A tyrosine lies at the heart of this binding site, just ahead of a beta strand whose backbone can hydrogen bond with a partner. It belongs to a ribosomal protein eL8/eL30/eS12/Gadd45 domain-containing protein from a Thermotogota bacterium, and the binder is a 123-residue nanobody.

Target: MKMCGKTERFLGLLGLAKRAGKVVWGKDRLKKAIRSRRLRLLLLSSDIGETVERDLIYKAGRRKIYCVRLCGVTKEDLGQALGSPGGISAVGITDRKLAEKIMNVLPRGDEIGA

Starting nanobody: QVKLEESGGGSVQAGGSLRLSCAASGHDNIFAEIGWFRQVPGKEREGVARIITGTTNTWYADSVRDRFTISQDNAKNTVYLQMNSLKLEDTAIYYCTLSYGVYGYGSEDGYVWGQGTQVTVSS

Predicted complex (target, then binder):
Amino acid sequence: MKMCGKTERFLGLLGLAKRAGKVVWGKDRLKKAIRSRRLRLLLLSSDIGETVERDLIYKAGRRKIYCVRLCGVTKEDLGQALGSPGGISAVGITDRKLAEKIMNVLPRGDEIGA
Amino acid sequence: QVKLEESGGGSVQAGGSLRLSCAASGHDNIFAEIGWFRQVPGKEREGVARIITGTTNTWYADSVRDRFTISQDNAKNTVYLQMNSLKLEDTAIYYCTLSYGVYGYGSEDGYVWGQGTQVTVSS
């Protein structure tokens, strides 16, 4: 069984990034941030809908924004971490240093095959 | 417009070594998946190796594991594939690729492709 590690540490860093004003979420705000190239990293919940996921990957790719689907972190988990009870399917990180720290602790599956 | 400049291909005898280089330009994010696919004419392309730049995350196909090493030079936006102990079956056109995360399975959508470089291993 592949373990999705570091979820607690990731959510802690996400909360820190929110308090520092370096997190964007919400459909319209994310679209604006992608178009203006303010995002350094785009994170998708593990249970994001397939159509929404493809659209975000396309938009982010056109702006050269690295995009990751989280392992074991649901819309509910992201919503709780960011204080949004309706759930959050995608989160953008606008700060380079915080994005680097997050990439080191991402709850993702190891070694996804080609 | 991301562009990939490839170099380092050529001919070598079995057991020899080659080093491929892939320099990315027009890329300004610290994270990218850069790697190589290879194709023998008449066959499907197959993944060889890849690295996520800005991290230590690498992947290798089983057929090249322990013989090939992928690495990055942060200062030059360049990724290298060191190919040691080359075999006849390593003969192929090698294509450098770049993407911005979330792998496409069975699809080349979302990848930037280099022009390809020939690697020929002879007995």

At the start, the nanobody's CDR1 and CDR2 loops rest against the target's Tyr66 and Met103, while CDR3 runs along the strand at the target's Cys67. Residues are numbered sequentially along each chain, without an antibody numbering scheme. Each design adds mutations to the running best nanobody. All structures and binding outcomes here are computer predictions, not measurements.

## Design 1: V102Y

What does V102Y, a swap from a small branched side chain to an aromatic one, do in CDR3?

Result: Predicted binding is essentially unchanged. The binder's Val102 touches the target's Ile57 and Val68 and shares a backbone hydrogen bond with Cys67. Tyrosine keeps only the Ile57 contact, and the contacts do not explain why the losses cost so little. The starting nanobody remains the running best.

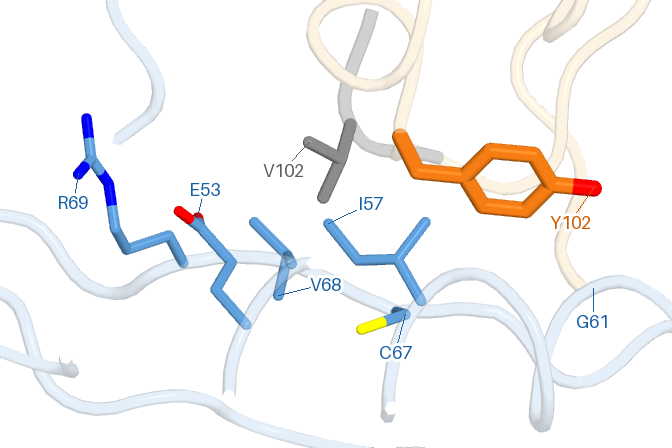
V102Y, with the old side chain in gray, the new one in orange, and target residues including Ile57, Cys67 and Val68 in blue. Here and below, any dashes link polar atoms that lie close in one sampled model; the text counts only contacts that most of the models share.

## Design 2: N29E and R50Y

How does the nanobody respond to N29E in CDR1 together with R50Y in CDR2?

Result: The pair leaves predicted binding about where it was and is not kept. The binder's Asn29 hydrogen bonds to the backbone of the target's Lys64, whereas glutamate simply rests against that residue. The binder's Arg50 only grazes the target's Ala114, while tyrosine settles against Ile112. The binder's Glu33 also gains a hydrogen bond to the target's Tyr66, so gains and losses may cancel.

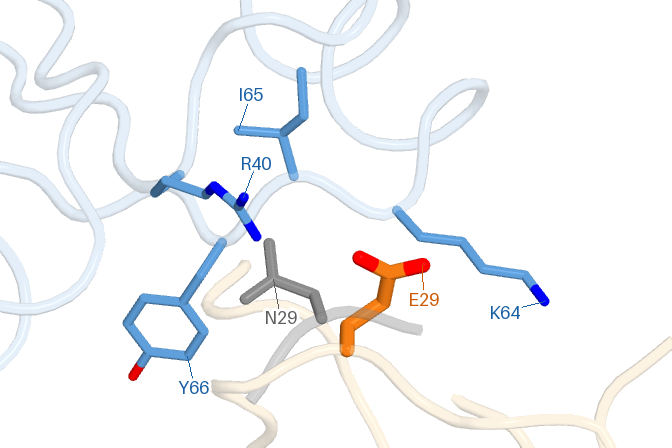
N29E beside the target's Arg40, Lys64, Ile65 and Tyr66.

## Design 3: D28L and Y105N

What if D28L removes a charge from CDR1 while Y105N removes a ring from CDR3?

Result: Binding is predicted to stay much the same, and neither mutation is carried forward. The binder's Asp28 merely brushes the target's Arg37 and Lys64, and leucine brushes only Lys64. Binder position 105 has no lasting contact either way. Both positions seem peripheral in this pose, although the binder's Gly26 does lose its backbone hydrogen bond to Lys64.

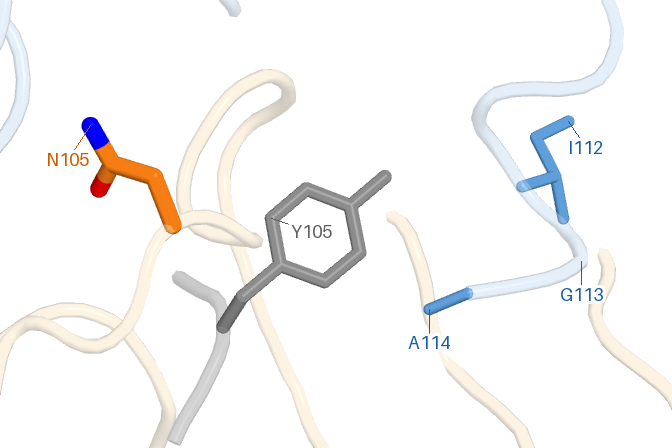
Y105N with the target's Ile112, Gly113 and Ala114.

## Design 4: Y103F

Does it matter when Y103F takes a hydroxyl off CDR3?

Result: No real change in binding is predicted, so the running best stands. The binder's Tyr103 has no stable partner, while phenylalanine leans on the target's Arg69. A ring can lie comfortably along an arginine, but this contact appears to add little.

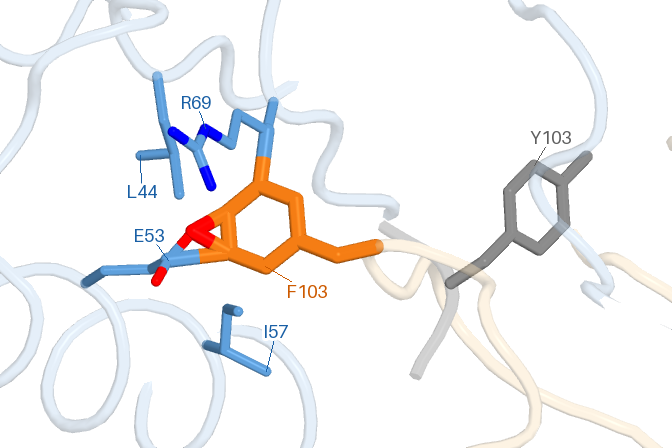
Y103F near the target's Glu53, Ile57 and Arg69, with the old binder laid onto the new pose.

## Design 5: Y100E

What follows when Y100E puts an acid in place of a CDR3 ring?

Result: The mutation is predicted to impair binding and is dropped. The binder's Tyr100 lies against the target's Lys64 and pairs its backbone with Cys67. Glutamate adds a salt bridge to Lys64 but gives up that pairing. The pose shifts, and the binder's Val102 also loses its bond to Cys67, while its neighbor Tyr103 picks one up. Charge attraction apparently cannot make up for disturbing the fit along the strand.

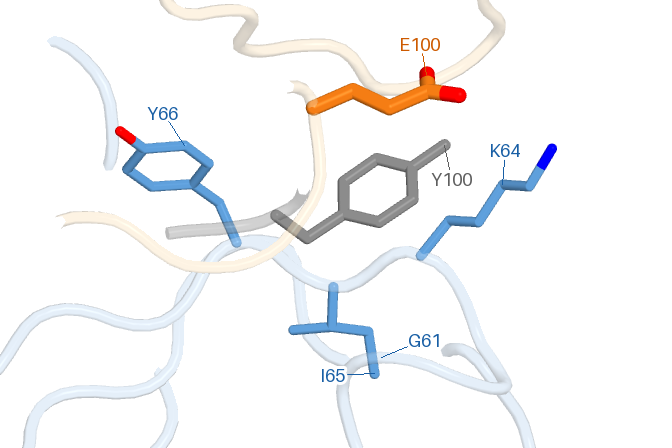
Y100E beside the target's Gly61, Lys64, Ile65 and Tyr66.

## Design 6: G101L

What happens when G101L gives the next CDR3 residue a side chain?

Result: Predicted binding is reduced, and glycine stays. The binder's Gly101 makes only glancing contact with the target's Tyr66 and Cys67. Leucine reaches the target's Ile57, and further contacts appear elsewhere, so the contacts alone do not explain the decline. The loop may need glycine's small size or backbone freedom here.

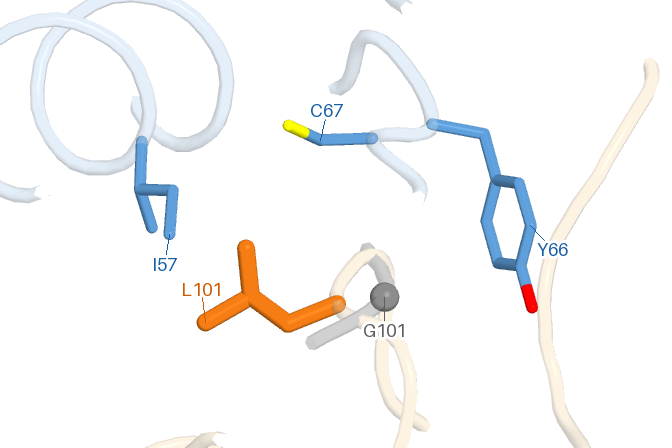
G101L with the target's Ile57, Tyr66 and Cys67.

## Design 7: F31R

How does F31R, from aromatic to positively charged, play out in CDR1?

Result: It is predicted to diminish binding sharply and is discarded. The binder's Phe31 nestles among the target's Leu41, Tyr66, Ala99, Glu100 and Met103. With arginine, the complex has no reliable predicted arrangement, so new contacts cannot be read. A plausible cause is that a positive charge fits poorly in a largely hydrophobic patch flanked by the target's Arg40 and Arg96.

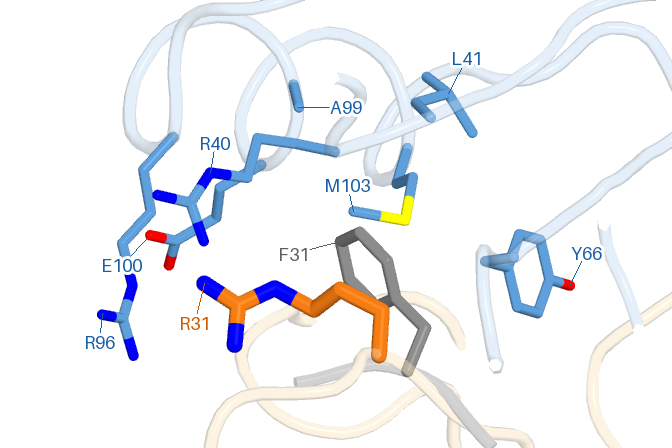
F31R with target residues including Arg40, Tyr66, Arg96 and Met103.

## Design 8: I30V

What comes of trimming one carbon from CDR1 with I30V?

Result: Predicted binding holds about level, and the mutation is not kept. The binder's Ile30 touches the target's Arg96 and Glu100, while valine reaches only Arg96. The pose shifts, bringing the binder's framework Phe37 onto the target's Ile112. It also puts the binder's Arg50 and Lys76 near the target's Arg108 and Arg96, respectively, where like charges may offset the new packing.

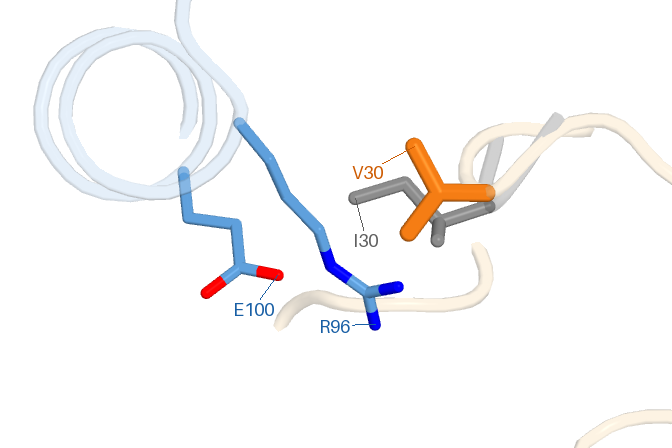
I30V next to the target's Arg96 and Glu100.

## Design 9: R50F and I52Q

What is the effect of pairing R50F with I52Q in CDR2?

Result: Predicted binding is greatly reduced, and both are dropped. In the running best, the binder's Ile52 sits against the target's Tyr66, and the binder's Arg50 hardly meets the target. The mutant cannot be placed with confidence. Since design 2 tolerates a ring at position 50, suspicion falls on the polar glutamine at 52, but neither mutation is tested alone.

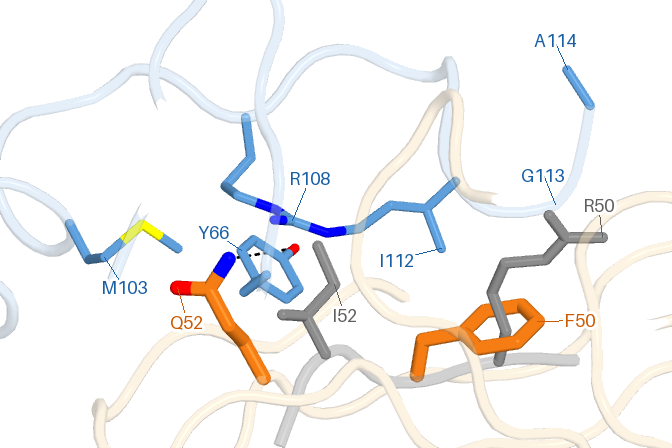
R50F and I52Q with target residues including Tyr66, Met103, Arg108 and Ile112.

## Design 10: F31Q

How does a neutral, polar side chain fare in CDR1 with F31Q?

Result: Binding is predicted to be roughly unchanged, so phenylalanine stays. Glutamine keeps the contacts with the target's Tyr66 and Met103 but loses Leu41, Ala99 and Glu100. In a shifted pose, the binder's Glu33 and Thr56 hydrogen bond to the target's Tyr66 and Asn104, which may compensate. This suggests that the trouble in design 7 comes from arginine itself more than from losing the ring.

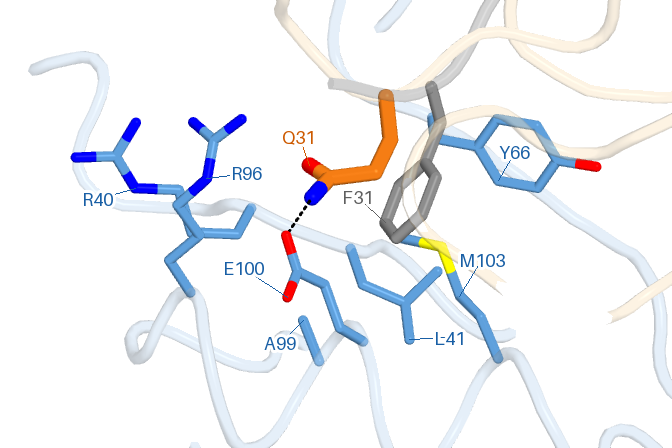
F31Q among target residues including Leu41, Tyr66, Ala99 and Met103.

## Design 11: W59E

What does W59E, from a bulky ring to an acid, do in CDR2?

Result: It makes little difference to predicted binding and is set aside. The binder's Trp59 lies against Glu111 and Ala114 in the target's tail, while glutamate only skims Gly109 and Asp110. That tail packing seems to contribute little in this pose.

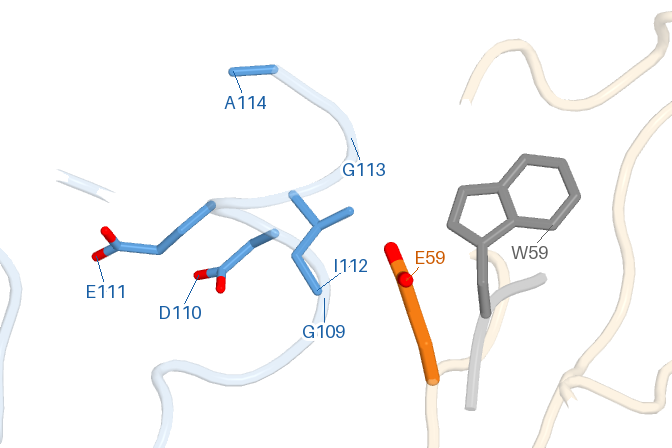
W59E beside the target's residues from Gly109 to Ala114.

## Design 12: I30E

What if I30E brings a negative charge into CDR1?

Result: The mutation is predicted to boost binding, and this design becomes the running best. Where isoleucine only rests against the target's Arg96 and Glu100, glutamate forms salt bridges with the target's Arg40 and Arg96. The pose shifts too, bringing the binder's Phe37 and Thr56 to the target's Ile112 and Asn104. Those two contacts also arise in design 10 without a benefit, so charge pairing is the likelier explanation.

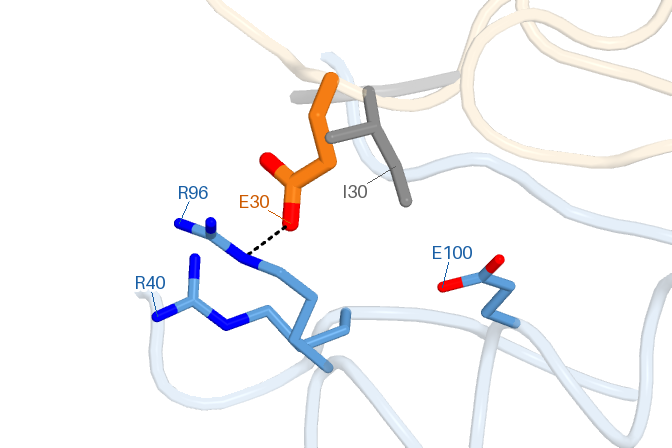
I30E with the target's Arg40, Arg96 and Glu100.

## Design 13: G54S and N57Y

With I30E in place, what do G54S and N57Y do in CDR2?

Result: Predicted binding is about the same, and neither is kept. The binder's Gly54 grazes the target's Glu100, and serine finds no steady partner. The binder's Asn57 hydrogen bonds to the backbone of the target's Met103, while tyrosine leans on Arg108 instead. A pose shift removes packing against the target's Ile112 but also separates the binder's Arg50 from the target's Arg108, perhaps an even trade.

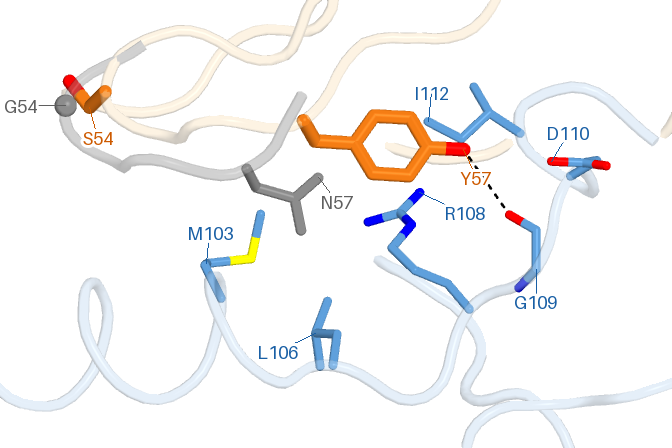
G54S and N57Y with target residues including Met103, Arg108 and Ile112.

## Design 14: Y100Q

How does Y100Q, an uncharged polar replacement, behave in CDR3?

Result: It is predicted to diminish binding, so tyrosine stays. Glutamine loses both the packing against the target's Lys64 and the backbone bond to Cys67, and only brushes Gly61 and Tyr66. The binder's Gly26 and Asn29 lose their hydrogen bonds to Lys64 as well, although its Asp28 gains a salt bridge there. Together with design 5, this suggests that the ring helps hold the binder's backbone against the strand.

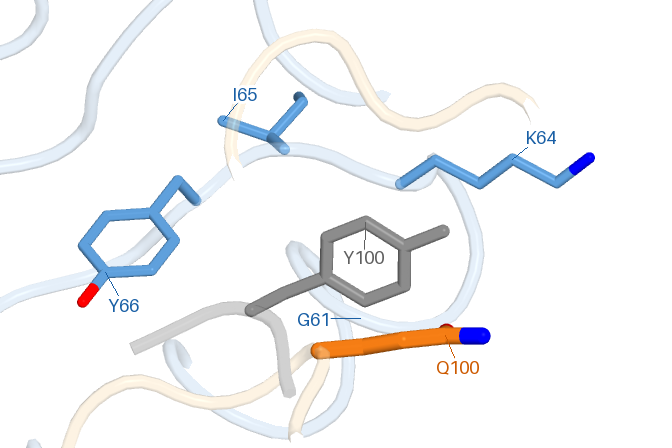
Y100Q beside the target's Gly61, Lys64, Ile65 and Tyr66.

## Design 15: V102Y

What does V102Y do in CDR3 now that the nanobody carries I30E?

Result: Predicted binding is improved, giving a new running best. Here the binder's Val102 touches the target's Val68 and Arg69, and tyrosine spreads across Glu53, Ile57 and Arg69. Unlike in design 1, it keeps the backbone bond to Cys67. CDR1 also adjusts, with the binder's Asn29 trading its hydrogen bond to the target's Lys64 for one to Arg96. The pose that comes with I30E may make room for the ring without breaking the strand pairing.

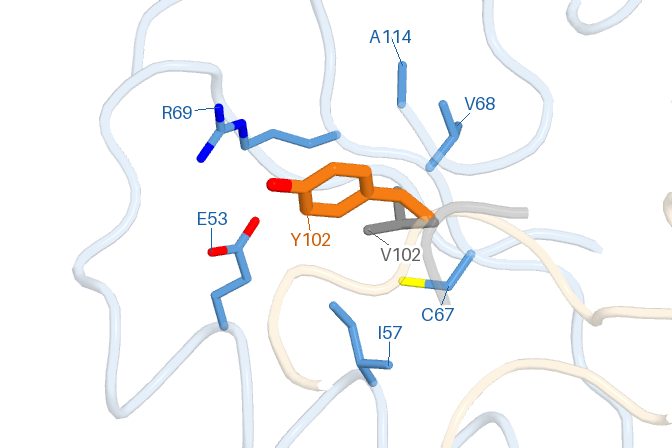
V102Y with target residues including Glu53, Ile57, Cys67 and Arg69.

## Design 16: Y103F and G110Y

What happens when Y103F and G110Y enter CDR3 together?

Result: The pair is predicted to improve binding, and both are carried forward. The binder's Tyr103 touches the target's Ile57, and phenylalanine touches both Ile57 and Cys67. The binder's Gly110 has no lasting contact, whereas tyrosine joins in on Ile57. Meanwhile, the binder's Tyr102 leaves its side-chain partners for the target's tail, lying against Arg108 and hydrogen bonding to the backbone of Glu111. Aromatic cover for the hydrophobic Ile57 may help, but neither mutation can take sole credit, since Y103F is tested alone only in the starting nanobody.

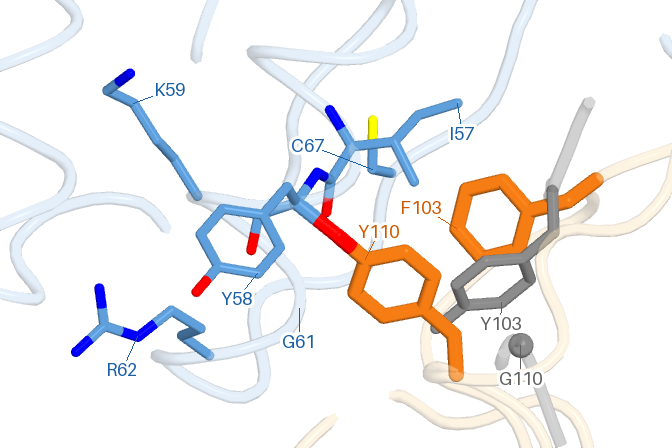
Y103F and G110Y with target residues including Ile57, Tyr58 and Cys67.

## The overall best

Design 16 is the overall best. It carries I30E, V102Y, Y103F and G110Y, its modelled interface is confident, and its predicted binding is greatly improved over the start.

Final nanobody: QVKLEESGGGSVQAGGSLRLSCAASGHDNEFAEIGWFRQVPGKEREGVARIITGTTNTWYADSVRDRFTISQDNAKNTVYLQMNSLKLEDTAIYYCTLSYGYFGYGSEDYYVWGQGTQVTVSS

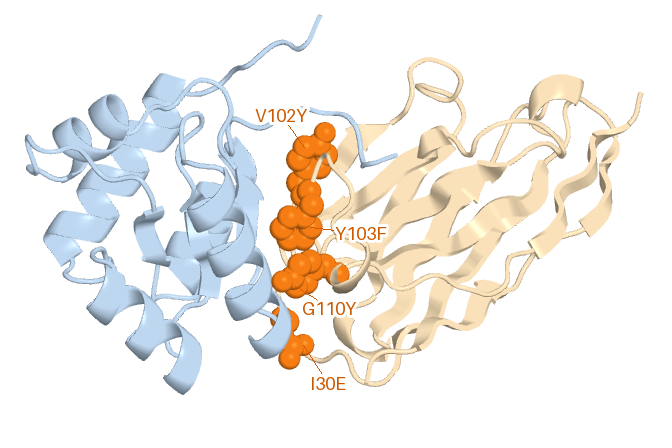
The whole final complex, with the target in pale blue, the binder in pale orange and the side chains that differ from the start as orange spheres.

## What this target wants

The predictions favor a CDR3 that pairs its backbone with the target's Cys67 through binder positions 100 and 102. They prefer tyrosine at 100, against the target's Lys64, and glycine at 101. Tyrosine at 102 helps in the setting where the pairing survives, and aromatic rings at 103 and 110 together suit the target's Ile57.

In CDR1, they favor an acid at position 30, near the target's basic residues, although its salt bridges do not persist in the final model, where it rests against Lys64. The binder's hydrophobic Phe31 and Ile52 cover the target's Tyr66 and Met103, with glutamine tolerated at 31.

The binder changes to avoid are arginine at 31, glutamate or glutamine at 100, leucine at 101, and R50F combined with I52Q. Extra contacts alone do not reliably improve predicted binding, and a neutral mutation can be worth another try once the pose has moved.